Student: Which surface of the target does this nanobody cover? The target is an HTH DNA binding domain protein from an unclassified Caudoviricetes virus.

Target sequence: MSKQTEIDKLKRRIETLVYENKFLKRENDRLVKKNERMRKKEEQRMKKAEEEEKKELAYFIKQQRTSLDLTRAELARSIGVSSSRLLNYEKGEGRLEGMKEVSEKINDFRKGKNKR

Starting nanobody: EVQLVESGGGLVQAGGSLGLSCSASGLVDTILRMGWYRQAPGKQREFVARIAFNGIIKYADTVKGRFTISRDNAKNTVYLQMNSLKPEDTAVYYCSSRLIRGREYWGQGTLVTVSS

Co-folded model of the target and the binder:
């Protein structure tokens, strides 16, 4: 086997690897961009879903307080939360988990009051 | 322990109409959302419509203008009026309910078949 034959084999291998590397770099860039677009889309979807749930809970909190004929101070005292947090939640402002927790406490308070 | 009971499924001609209903029983918690999903053979279950406690409604794009969702909060019942039915609406329709504590309950499904 001549040295020239081995050099020719190595040149063909190098050309193949350069082509493959170029293709893989382009494909990697495409996939990275696609993944970033999909990630941003999912973030927007989740943010929208959270805001919808907050609006639903805010409505529930206010509607339940009003139907019980309670002031915010009275309800806040009864369920063990601050009046200012309850006000923010009725406006749809606050962390979703806190609004869920307060909604559950209101629901339990209402059910306990109806046990007669 | 919540039980969802669907009714109204059946066979209907293309262009026809069908009304579905779903009643929740065994509840002590407020239902925040009630809705409908559907699953055609060999496909993933897909969203159809939902209605929240505050009255906000959402439809899948494929059913807008043809389907109407409503709920009766006093009866814990959700309705789906389906008009201008197409063969691609053929599926098992599932009722869903999401309670204040975040639990989601599902009915067993009702078959809707739309013949051409």
């Amino acid at each position: 086997m001549s040295k020239q034959t081995e050099i020719d084999k190595l040149k063909r291998r190098i050309e193949t690897l350069v082509y493959e590397n170029k293709f893989l770099k382009r494909e990697n860039d495409r996939l990275v961009k696609k993944n970033e677009r999909m990630r941003k889309k999912e973030e927007q979807r989740m943010k929208k879903a959270e805001e919808e749930e907050k609006k639903e809970l805010a409505y529930f909190i206010k509607q339940q307080r009003t139907s019980l004929d309670l002031t915010r101070a009275e309800l806040a005292r009864s369920i063990g939360v601050s009046s200012s947090r309850l006000l923010n939640y009725e406006k749809g402002e606050g962390r979703l988990e806190g609004m869920k927790e307060v909604s559950e406490k209101i629901n339990d308070f209402r059910k306990g009051k109806n046990k007669r | 322990e919540v039980q969802l009971v669907e009714s109204g499924g059946g066979l209907v001609q293309a262009g026809g109409s069908l009304g579905l209903s779903c009643s929740a029983s065994g509840l002590v918690d407020t239902i925040l959302r009630m809705g409908w999903y559907r699953q055609a053979p060999g496909k993933q279950r897909e969203f159809v419509a939902r209605i929240a406690f505050n009255g906000i409604i959402k439809y899948a794009d494929t059913v807008k203008g043809r389907f109407t969702i409503s709920r009766d909060n006093a009866k814990n019942t959700v309705y789906l009026q389906m008009n201008s039915l197409k063969p691609e609406d053929t599926a098992v329709y599932y009722c869903s309910s999401r309670l204040i504590r975040g639990r989601e309950y599902w009915g067993q499904g009702t078959l809707v078949t739309v013949s051409s």

Tutor: It covers a helical face where target Leu57, Tyr59 and Phe60 lie among charged and polar residues, including Glu52, Glu53, Glu56, Lys100, Glu104 and Asn107. Numbering is sequential along each chain, with no antibody scheme. The structures are models, so every effect on binding is a prediction too.

Student: Each round changes the binder and compares it with the baseline, the best design so far. In CDR2, Phe53 rests against target Tyr59, Phe60 and Gln63. Is Phe53His predicted to bind more or less avidly?

Tutor: Far less avidly in the prediction, with no reliable pose. Histidine is smaller and more polar, and probably suits that aromatic patch poorly.

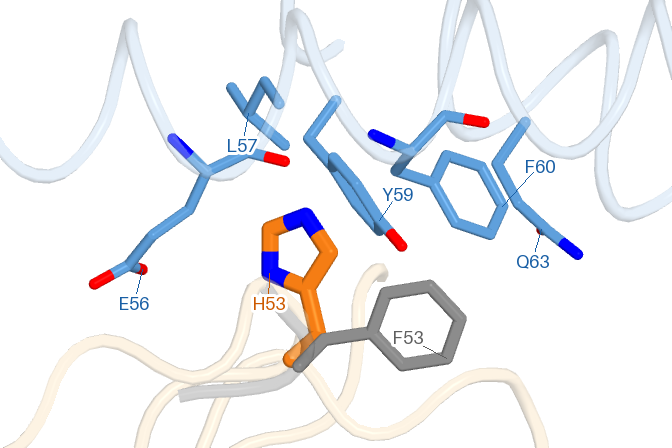
Phe53His laid onto the earlier design's pose near target Tyr59, Phe60 and Gln63, with the old side chain gray, the new one orange and target residues blue. Only one of the repeated predictions is pictured each time, with dashes for its possible hydrogen bonds; a bond that most other predictions lack is treated as absent in the text.

Student: Asp29 bonds to target Asn107 and Lys111, Leu32 grazes target Leu57 and Phe60, and Arg101 meets target Glu104 and Asp108. Is Asp29Gln + Leu32Lys + Arg101Leu predicted to make the binder stick better?

Tutor: No, predicted binding is far worse, and the pose is uncertain. Removing salt bridges or putting charge beside hydrophobic residues could each contribute.

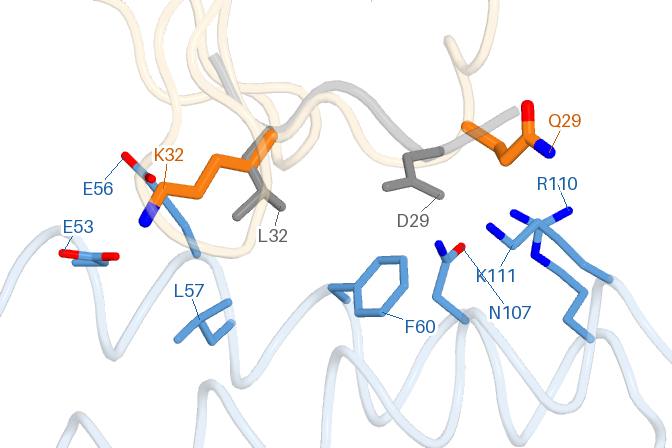
Asp29Gln and Leu32Lys laid onto the earlier design's pose, near target Leu57, Phe60, Asn107 and Lys111.

Student: Asn54 lies against target Glu56 and Tyr59. Is weaker binding predicted for Asn54Gly?

Tutor: No, comparable binding is predicted. Glycine only brushes Tyr59; binder Arg33 stops packing on target Glu56, while binder Ile100 reaches target Glu104. The asparagine side chain seems dispensable.

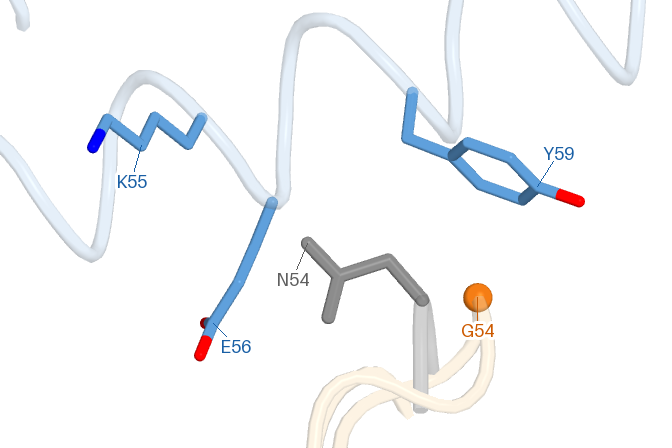
Asn54Gly beside target Lys55, Glu56 and Tyr59.

Student: Asp29 pairs with target Lys111, Phe53 covers the aromatic patch, and Arg98 pairs with target Glu53. How avidly is Asp29Tyr + Phe53Trp + Arg98Asn expected to bind?

Tutor: Less avidly, the prediction says, with no dependable pose. Tryptophan may be too bulky, but two salt-bridging residues disappear in the same round.

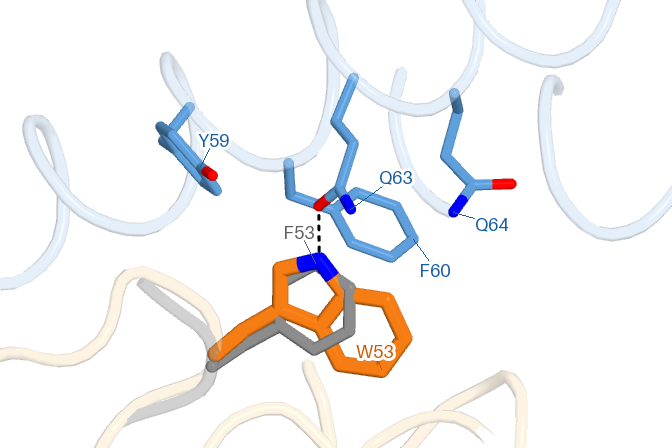
Phe53Trp beside target Tyr59, Phe60, Gln63 and Gln64.

Student: Leu32, in CDR1, only skims target Leu57 and Phe60. Does Leu32Arg help?

Tutor: No, it worsens predicted binding and leaves the pose unsettled. Despite nearby target glutamates, a charged group probably sits badly against those hydrophobic side chains.

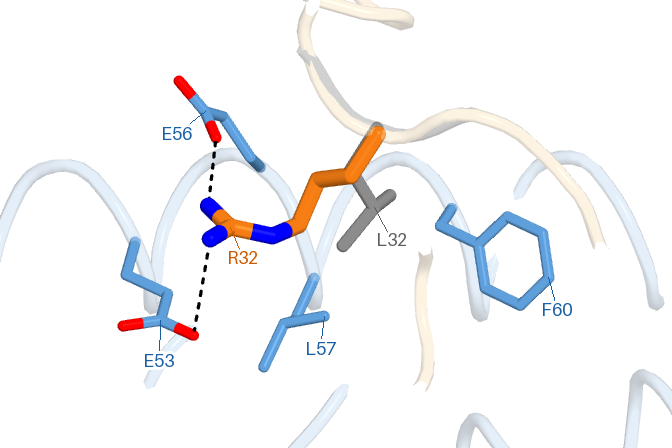
Leu32Arg among target Glu53, Glu56, Leu57 and Phe60.

Student: Val28 grazes target Asn107 and Lys111. Thr30 touches target Phe60 and hydrogen-bonds to Asn107 and Arg110, while Asn54 meets target Glu56 and Tyr59. Is Val28Thr + Thr30Ile + Asn54Gln expected to bind less well?

Tutor: Yes, much weaker binding is predicted, and no trustworthy pose emerges. Isoleucine lacks threonine's hydroxyl and glutamine needs more room, but the effects cannot be separated.

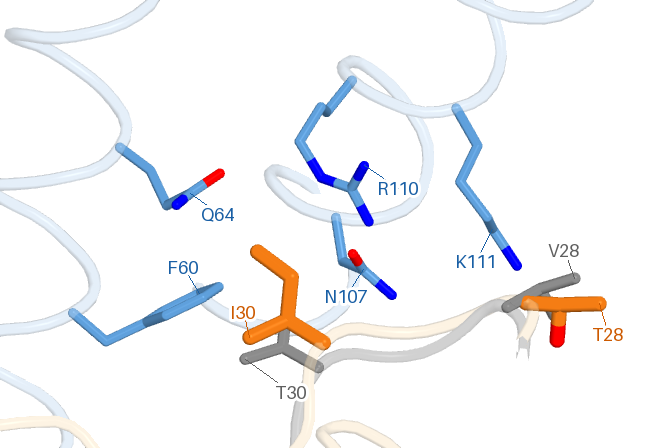
Thr30Ile and Val28Thr near target Phe60, Asn107, Arg110 and Lys111.

Student: Phe53 still contacts target Tyr59, Phe60 and Gln63. Is Phe53Ile predicted to be more or less avid?

Tutor: More avid in the prediction, and it becomes the baseline. Isoleucine keeps Tyr59 and Phe60 and trades Gln63 for Glu56. Binder Arg33 and Asn54 stop packing on target Glu56, and binder Ile100 gains target Glu104. A compact, branched hydrophobe plausibly fits more snugly than a ring.

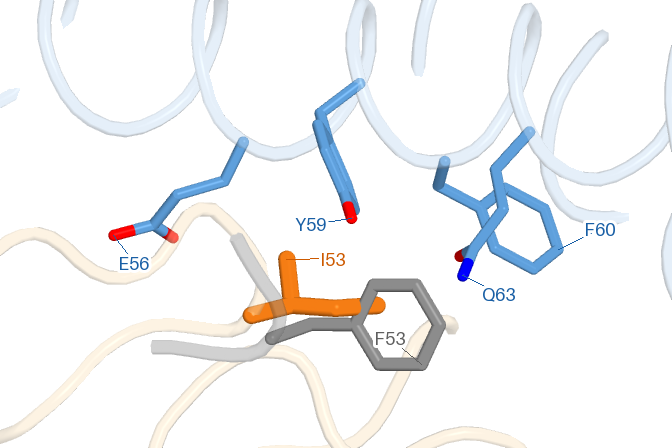
Phe53Ile beside target Glu56, Tyr59, Phe60 and Gln63.

Student: Arg50, in CDR2, forms a salt bridge with target Glu52. Does Arg50Lys improve modelled binding?

Tutor: No, predicted binding stays roughly where it was, as does the baseline. Lysine keeps the bridge, though binder Ile100 loses target Glu104. Either positive side chain appears to serve.

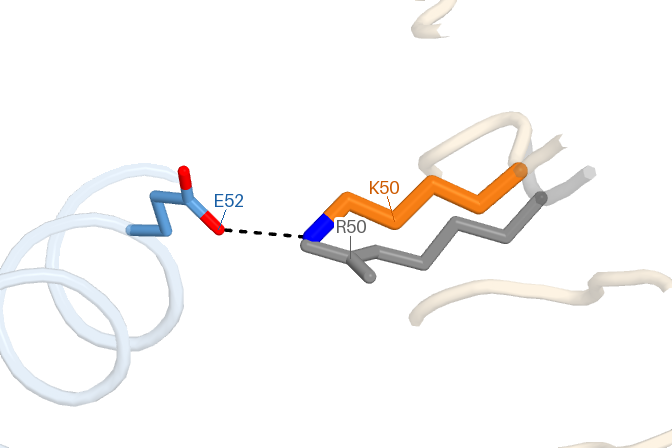
Arg50Lys beside target Glu52.

Student: In this baseline Thr30 leans on target Phe60. Is Thr30Ser expected to weaken binding?

Tutor: No, similar binding is expected. Serine hydrogen-bonds to target Asn107, and binder Leu32 and Arg33 settle against target Phe60 and Glu56, respectively. Binder Asp29 loses its bonds to target Asn107 and Lys111, so gains and losses may cancel.

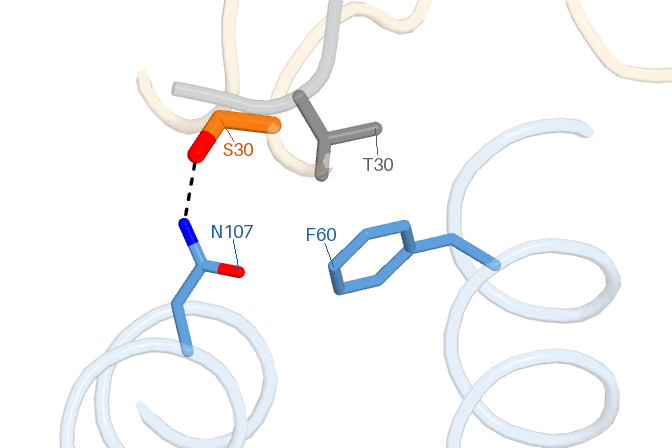
Thr30Ser beside target Phe60 and Asn107.

Student: Thr30 touches target Phe60, Arg50 pairs with target Glu52, and Arg101 in CDR3 bridges to target Glu104 and Asp108. Is Thr30Ser + Arg50Lys + Arg101Thr more or less avid, as modelled?

Tutor: More avid, by prediction, and all three carry forward. Ser30 bonds to target Asn107, Lys50 keeps its bridge, and Thr101 rests on target Glu104. Binder Asp29 lets go again, but binder Leu32 gains target Glu56 and Phe60, and binder Ile100 gains target Leu57. Closer hydrophobic packing may outweigh the lost salt bridges. The first two replacements are neutral alone, which hints at Thr101, but it may need their company.

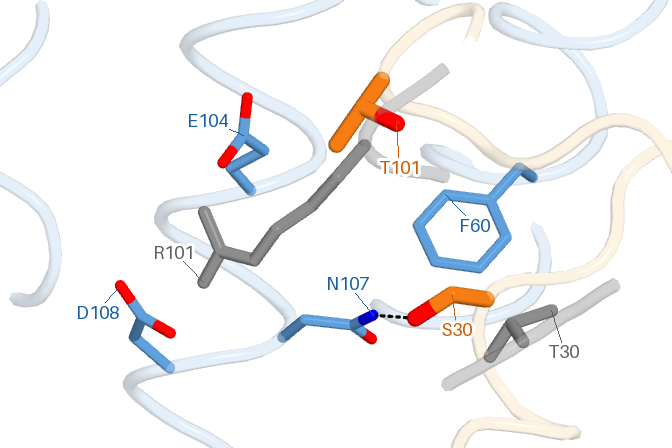
Arg101Thr and Thr30Ser near target Phe60, Glu104, Asn107 and Asp108.

Student: Now Ser30 bonds to target Asn107, Lys50 pairs with target Glu52, and Ile53 contacts target Glu56, Tyr59 and Phe60. Is Ser30Ala + Lys50Leu + Ile53Val predicted to stick better?

Tutor: No, modelled binding hardly moves. Alanine loses the hydrogen bond, leucine makes no lasting contact, and valine misses Phe60. Binder Arg98 leaves target Glu53, but binder Arg33 picks up target Glu52, perhaps compensating.

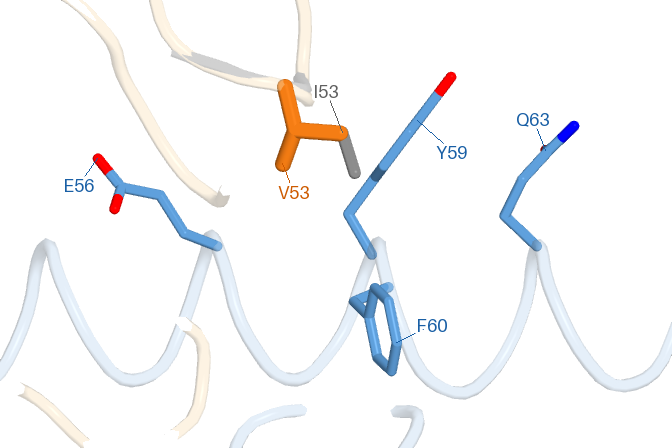
Ile53Val beside target Glu56, Tyr59, Phe60 and Gln63.

Student: Ser30 holds target Asn107, Leu32 lies on target Glu56, Leu57 and Phe60, and Gly102 grazes target Glu53 and Lys100. Is Ser30Gln + Leu32Ile + Gly102Thr expected to bind less well?

Tutor: Yes, weaker binding is predicted. Gln30 touches Asn107 without the hydrogen bond, Ile32 keeps leucine's partners, and Thr102 presses on Glu53 and Lys100. Binder Ile53 loses target Glu56, so added bulk may be shifting the loops.

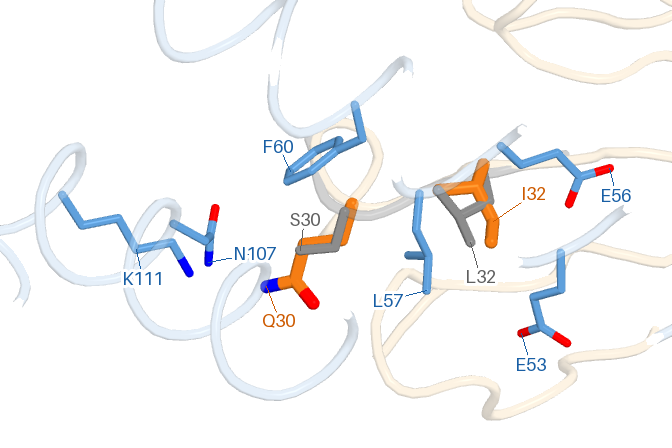
Leu32Ile and Ser30Gln near target Glu56, Leu57, Phe60 and Asn107.

Student: Ile53 sits against target Glu56, Tyr59 and Phe60. Is Ile53Met predicted to bind more or less avidly?

Tutor: Less avidly, as modelled. Methionine retains only a glancing contact with Tyr59. Being hydrophobic is apparently not enough; a flexible, unbranched chain seems to fill this spot poorly.

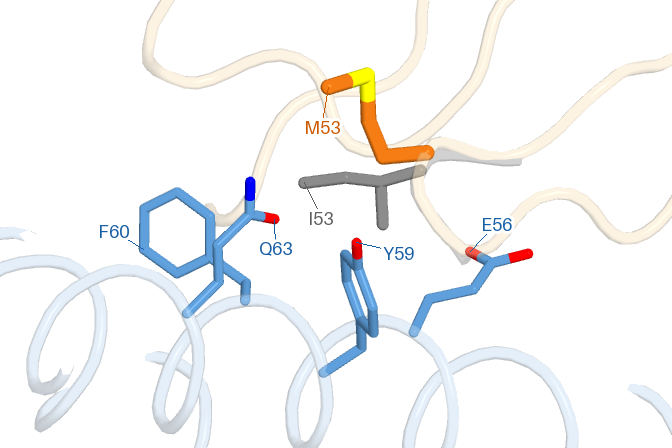
Ile53Met beside target Glu56, Tyr59, Phe60 and Gln63.

Student: Asn54 touches target Tyr59, Ile100 spans target Leu57, Phe60, Ser103, Glu104 and Asn107, and Thr101 meets target Glu104. Does Asn54Leu + Ile100Val + Thr101Asn improve things?

Tutor: No, predicted binding is far worse, without a credible pose. Shortening the well-connected Ile100 is one suspect, though either companion could be responsible.

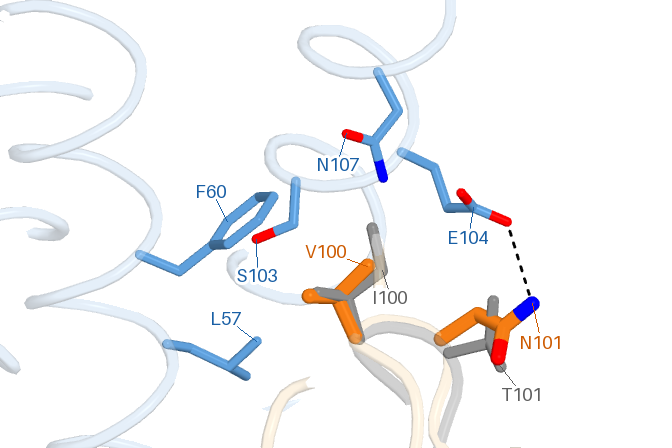
Ile100Val and Thr101Asn near target Leu57, Phe60, Ser103, Glu104 and Asn107.

Student: Gly102, in CDR3, just reaches target Glu53 and Lys100. Is weaker binding expected with Gly102Asp?

Tutor: Yes, that is the prediction. Aspartate pairs with Lys100 but sits near the like-charged Glu53, and binder Arg98 loses its bridge to that glutamate. The new pair probably costs more than it brings.

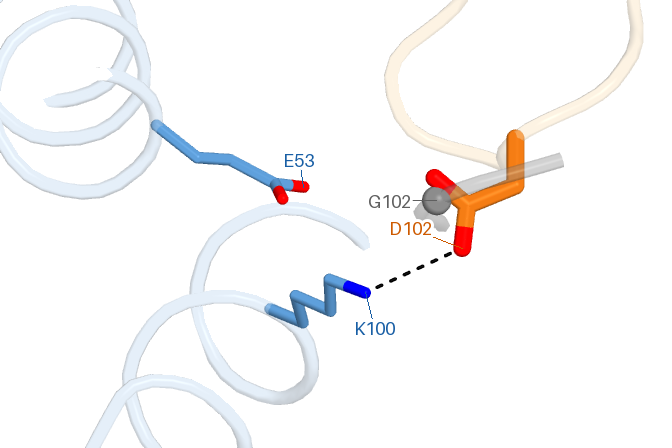
Gly102Asp beside target Glu53 and Lys100.

Student: Ser30 bonds to target Asn107, Lys58 pairs with target Glu52, and Gly102 skims target Glu53 and Lys100. Is Ser30His + Lys58Asn + Gly102Lys more or less avid, as computed?

Tutor: Far less avid in the prediction. Histidine keeps the hydrogen bond, but Asn58 loses contact, Lys102 lies against the like-charged Lys100, and binder Leu32 slips off target Glu56. The lost bridge and the repulsion may both matter.

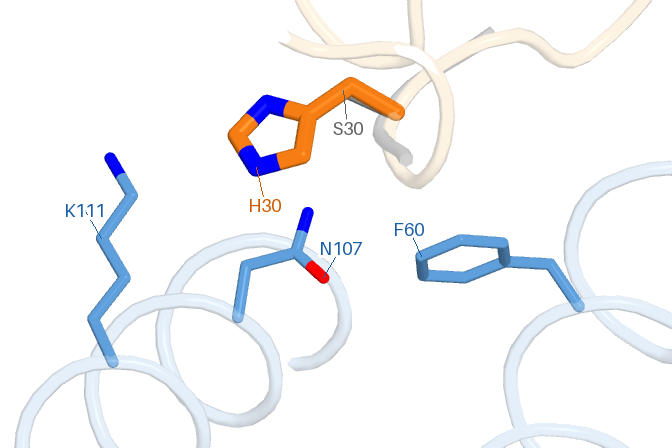
Ser30His near target Phe60, Asn107 and Lys111.

Student: Asn54 rests on target Tyr59. Is Asn54Lys predicted to make the binder stick better?

Tutor: No, computed binding is much worse. Lysine still touches Tyr59, while binder Ile53 loses target Glu56; the contacts hardly explain so large a drop. Since glycine is tolerated earlier, length or positive charge near target Lys55 may be the trouble.

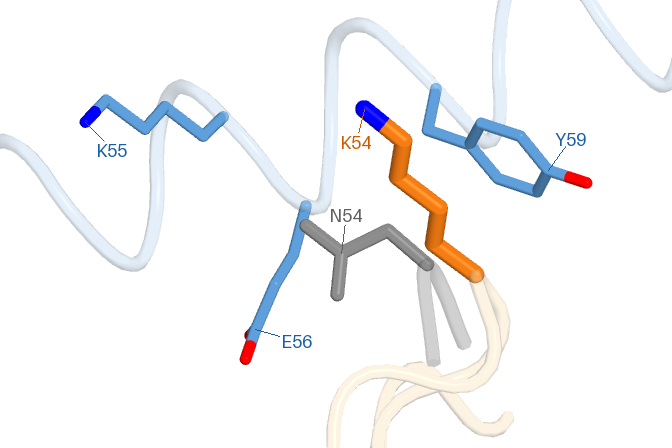
Asn54Lys beside target Lys55, Glu56 and Tyr59.

Student: Arg98 pairs with target Glu53 but lies near target Lys100, Thr101 touches target Glu104, and the binder's own Glu104 has no steady partner. Is Arg98Leu + Thr101Ser + Glu104Arg predicted to bind less well?

Tutor: No, comparable binding is expected. Leu98 lies against Glu53, Ser101 makes only light contact, and Arg104 finds no partner either. Losing an attraction and a repulsion together may even out.

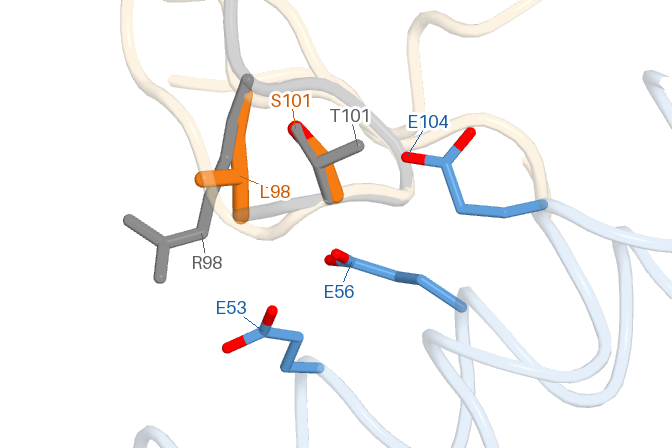
Arg98Leu and Thr101Ser near target Glu53, Glu56 and Glu104.

Student: Ser30 holds target Asn107, Leu32 covers target Glu56, Leu57 and Phe60, and Gly102 grazes target Glu53 and Lys100. How avidly is Ser30Thr + Leu32Lys + Gly102Gln expected to bind?

Tutor: Far less avidly, by prediction. Thr30 returns to Phe60, binder Asp29 regains its bonds, and Gln102 makes only faint contacts. Lys32 pairs with Glu53 but abandons Leu57 and Phe60, while binder Arg98 loses Glu53 and binder Ile100 loses target Glu104. New salt bridges seemingly cannot replace that packing, though no single replacement can be blamed.

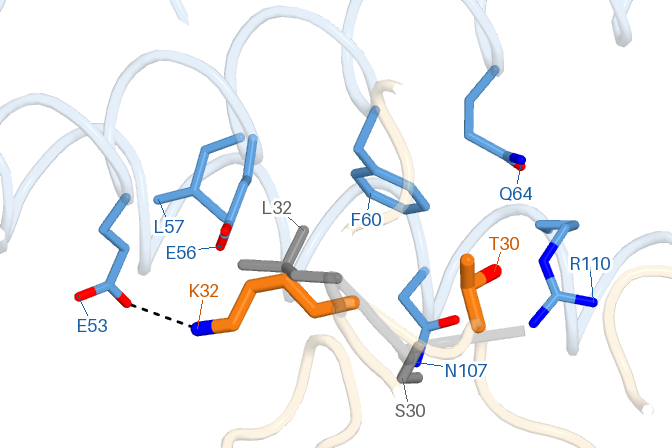
Leu32Lys and Ser30Thr near target Glu53, Glu56, Leu57, Phe60 and Asn107.

Student: Which design is best overall?

Tutor: The one carrying Thr30Ser + Arg50Lys + Phe53Ile + Arg101Thr. It is predicted to bind far better than the start, with moderate confidence in the modelled interface.

Final nanobody: EVQLVESGGGLVQAGGSLGLSCSASGLVDSILRMGWYRQAPGKQREFVAKIAINGIIKYADTVKGRFTISRDNAKNTVYLQMNSLKPEDTAVYYCSSRLITGREYWGQGTLVTVSS

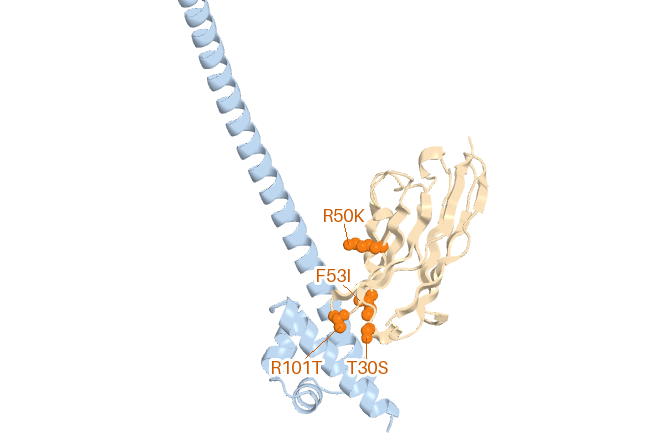
The whole final complex, with the target pale blue, the binder pale orange and side chains that differ from the start as orange spheres.

Student: So what does this target want from a binder?

Tutor: The predictions favor aliphatic side chains around target Leu57, Tyr59 and Phe60: binder Leu32, Ile100 and a compact, branched residue at position 53, where isoleucine does best. Around them, binder Arg33, Lys50, Lys58 and Arg98 pair with the target's glutamates, although those at 50 and 98 can be lost in some combinations. Small residues suit binder positions 30 and 101, with serine facing target Asn107 and threonine against target Glu104.

The predictions disfavor a positive charge at binder position 32, histidine or methionine at 53, and lysine at 54. Longer side chains at 54 and anything beyond glycine at 102 also look risky, though mostly from combined replacements. Above all, the predictions discourage buying a salt bridge at the cost of hydrophobic fit.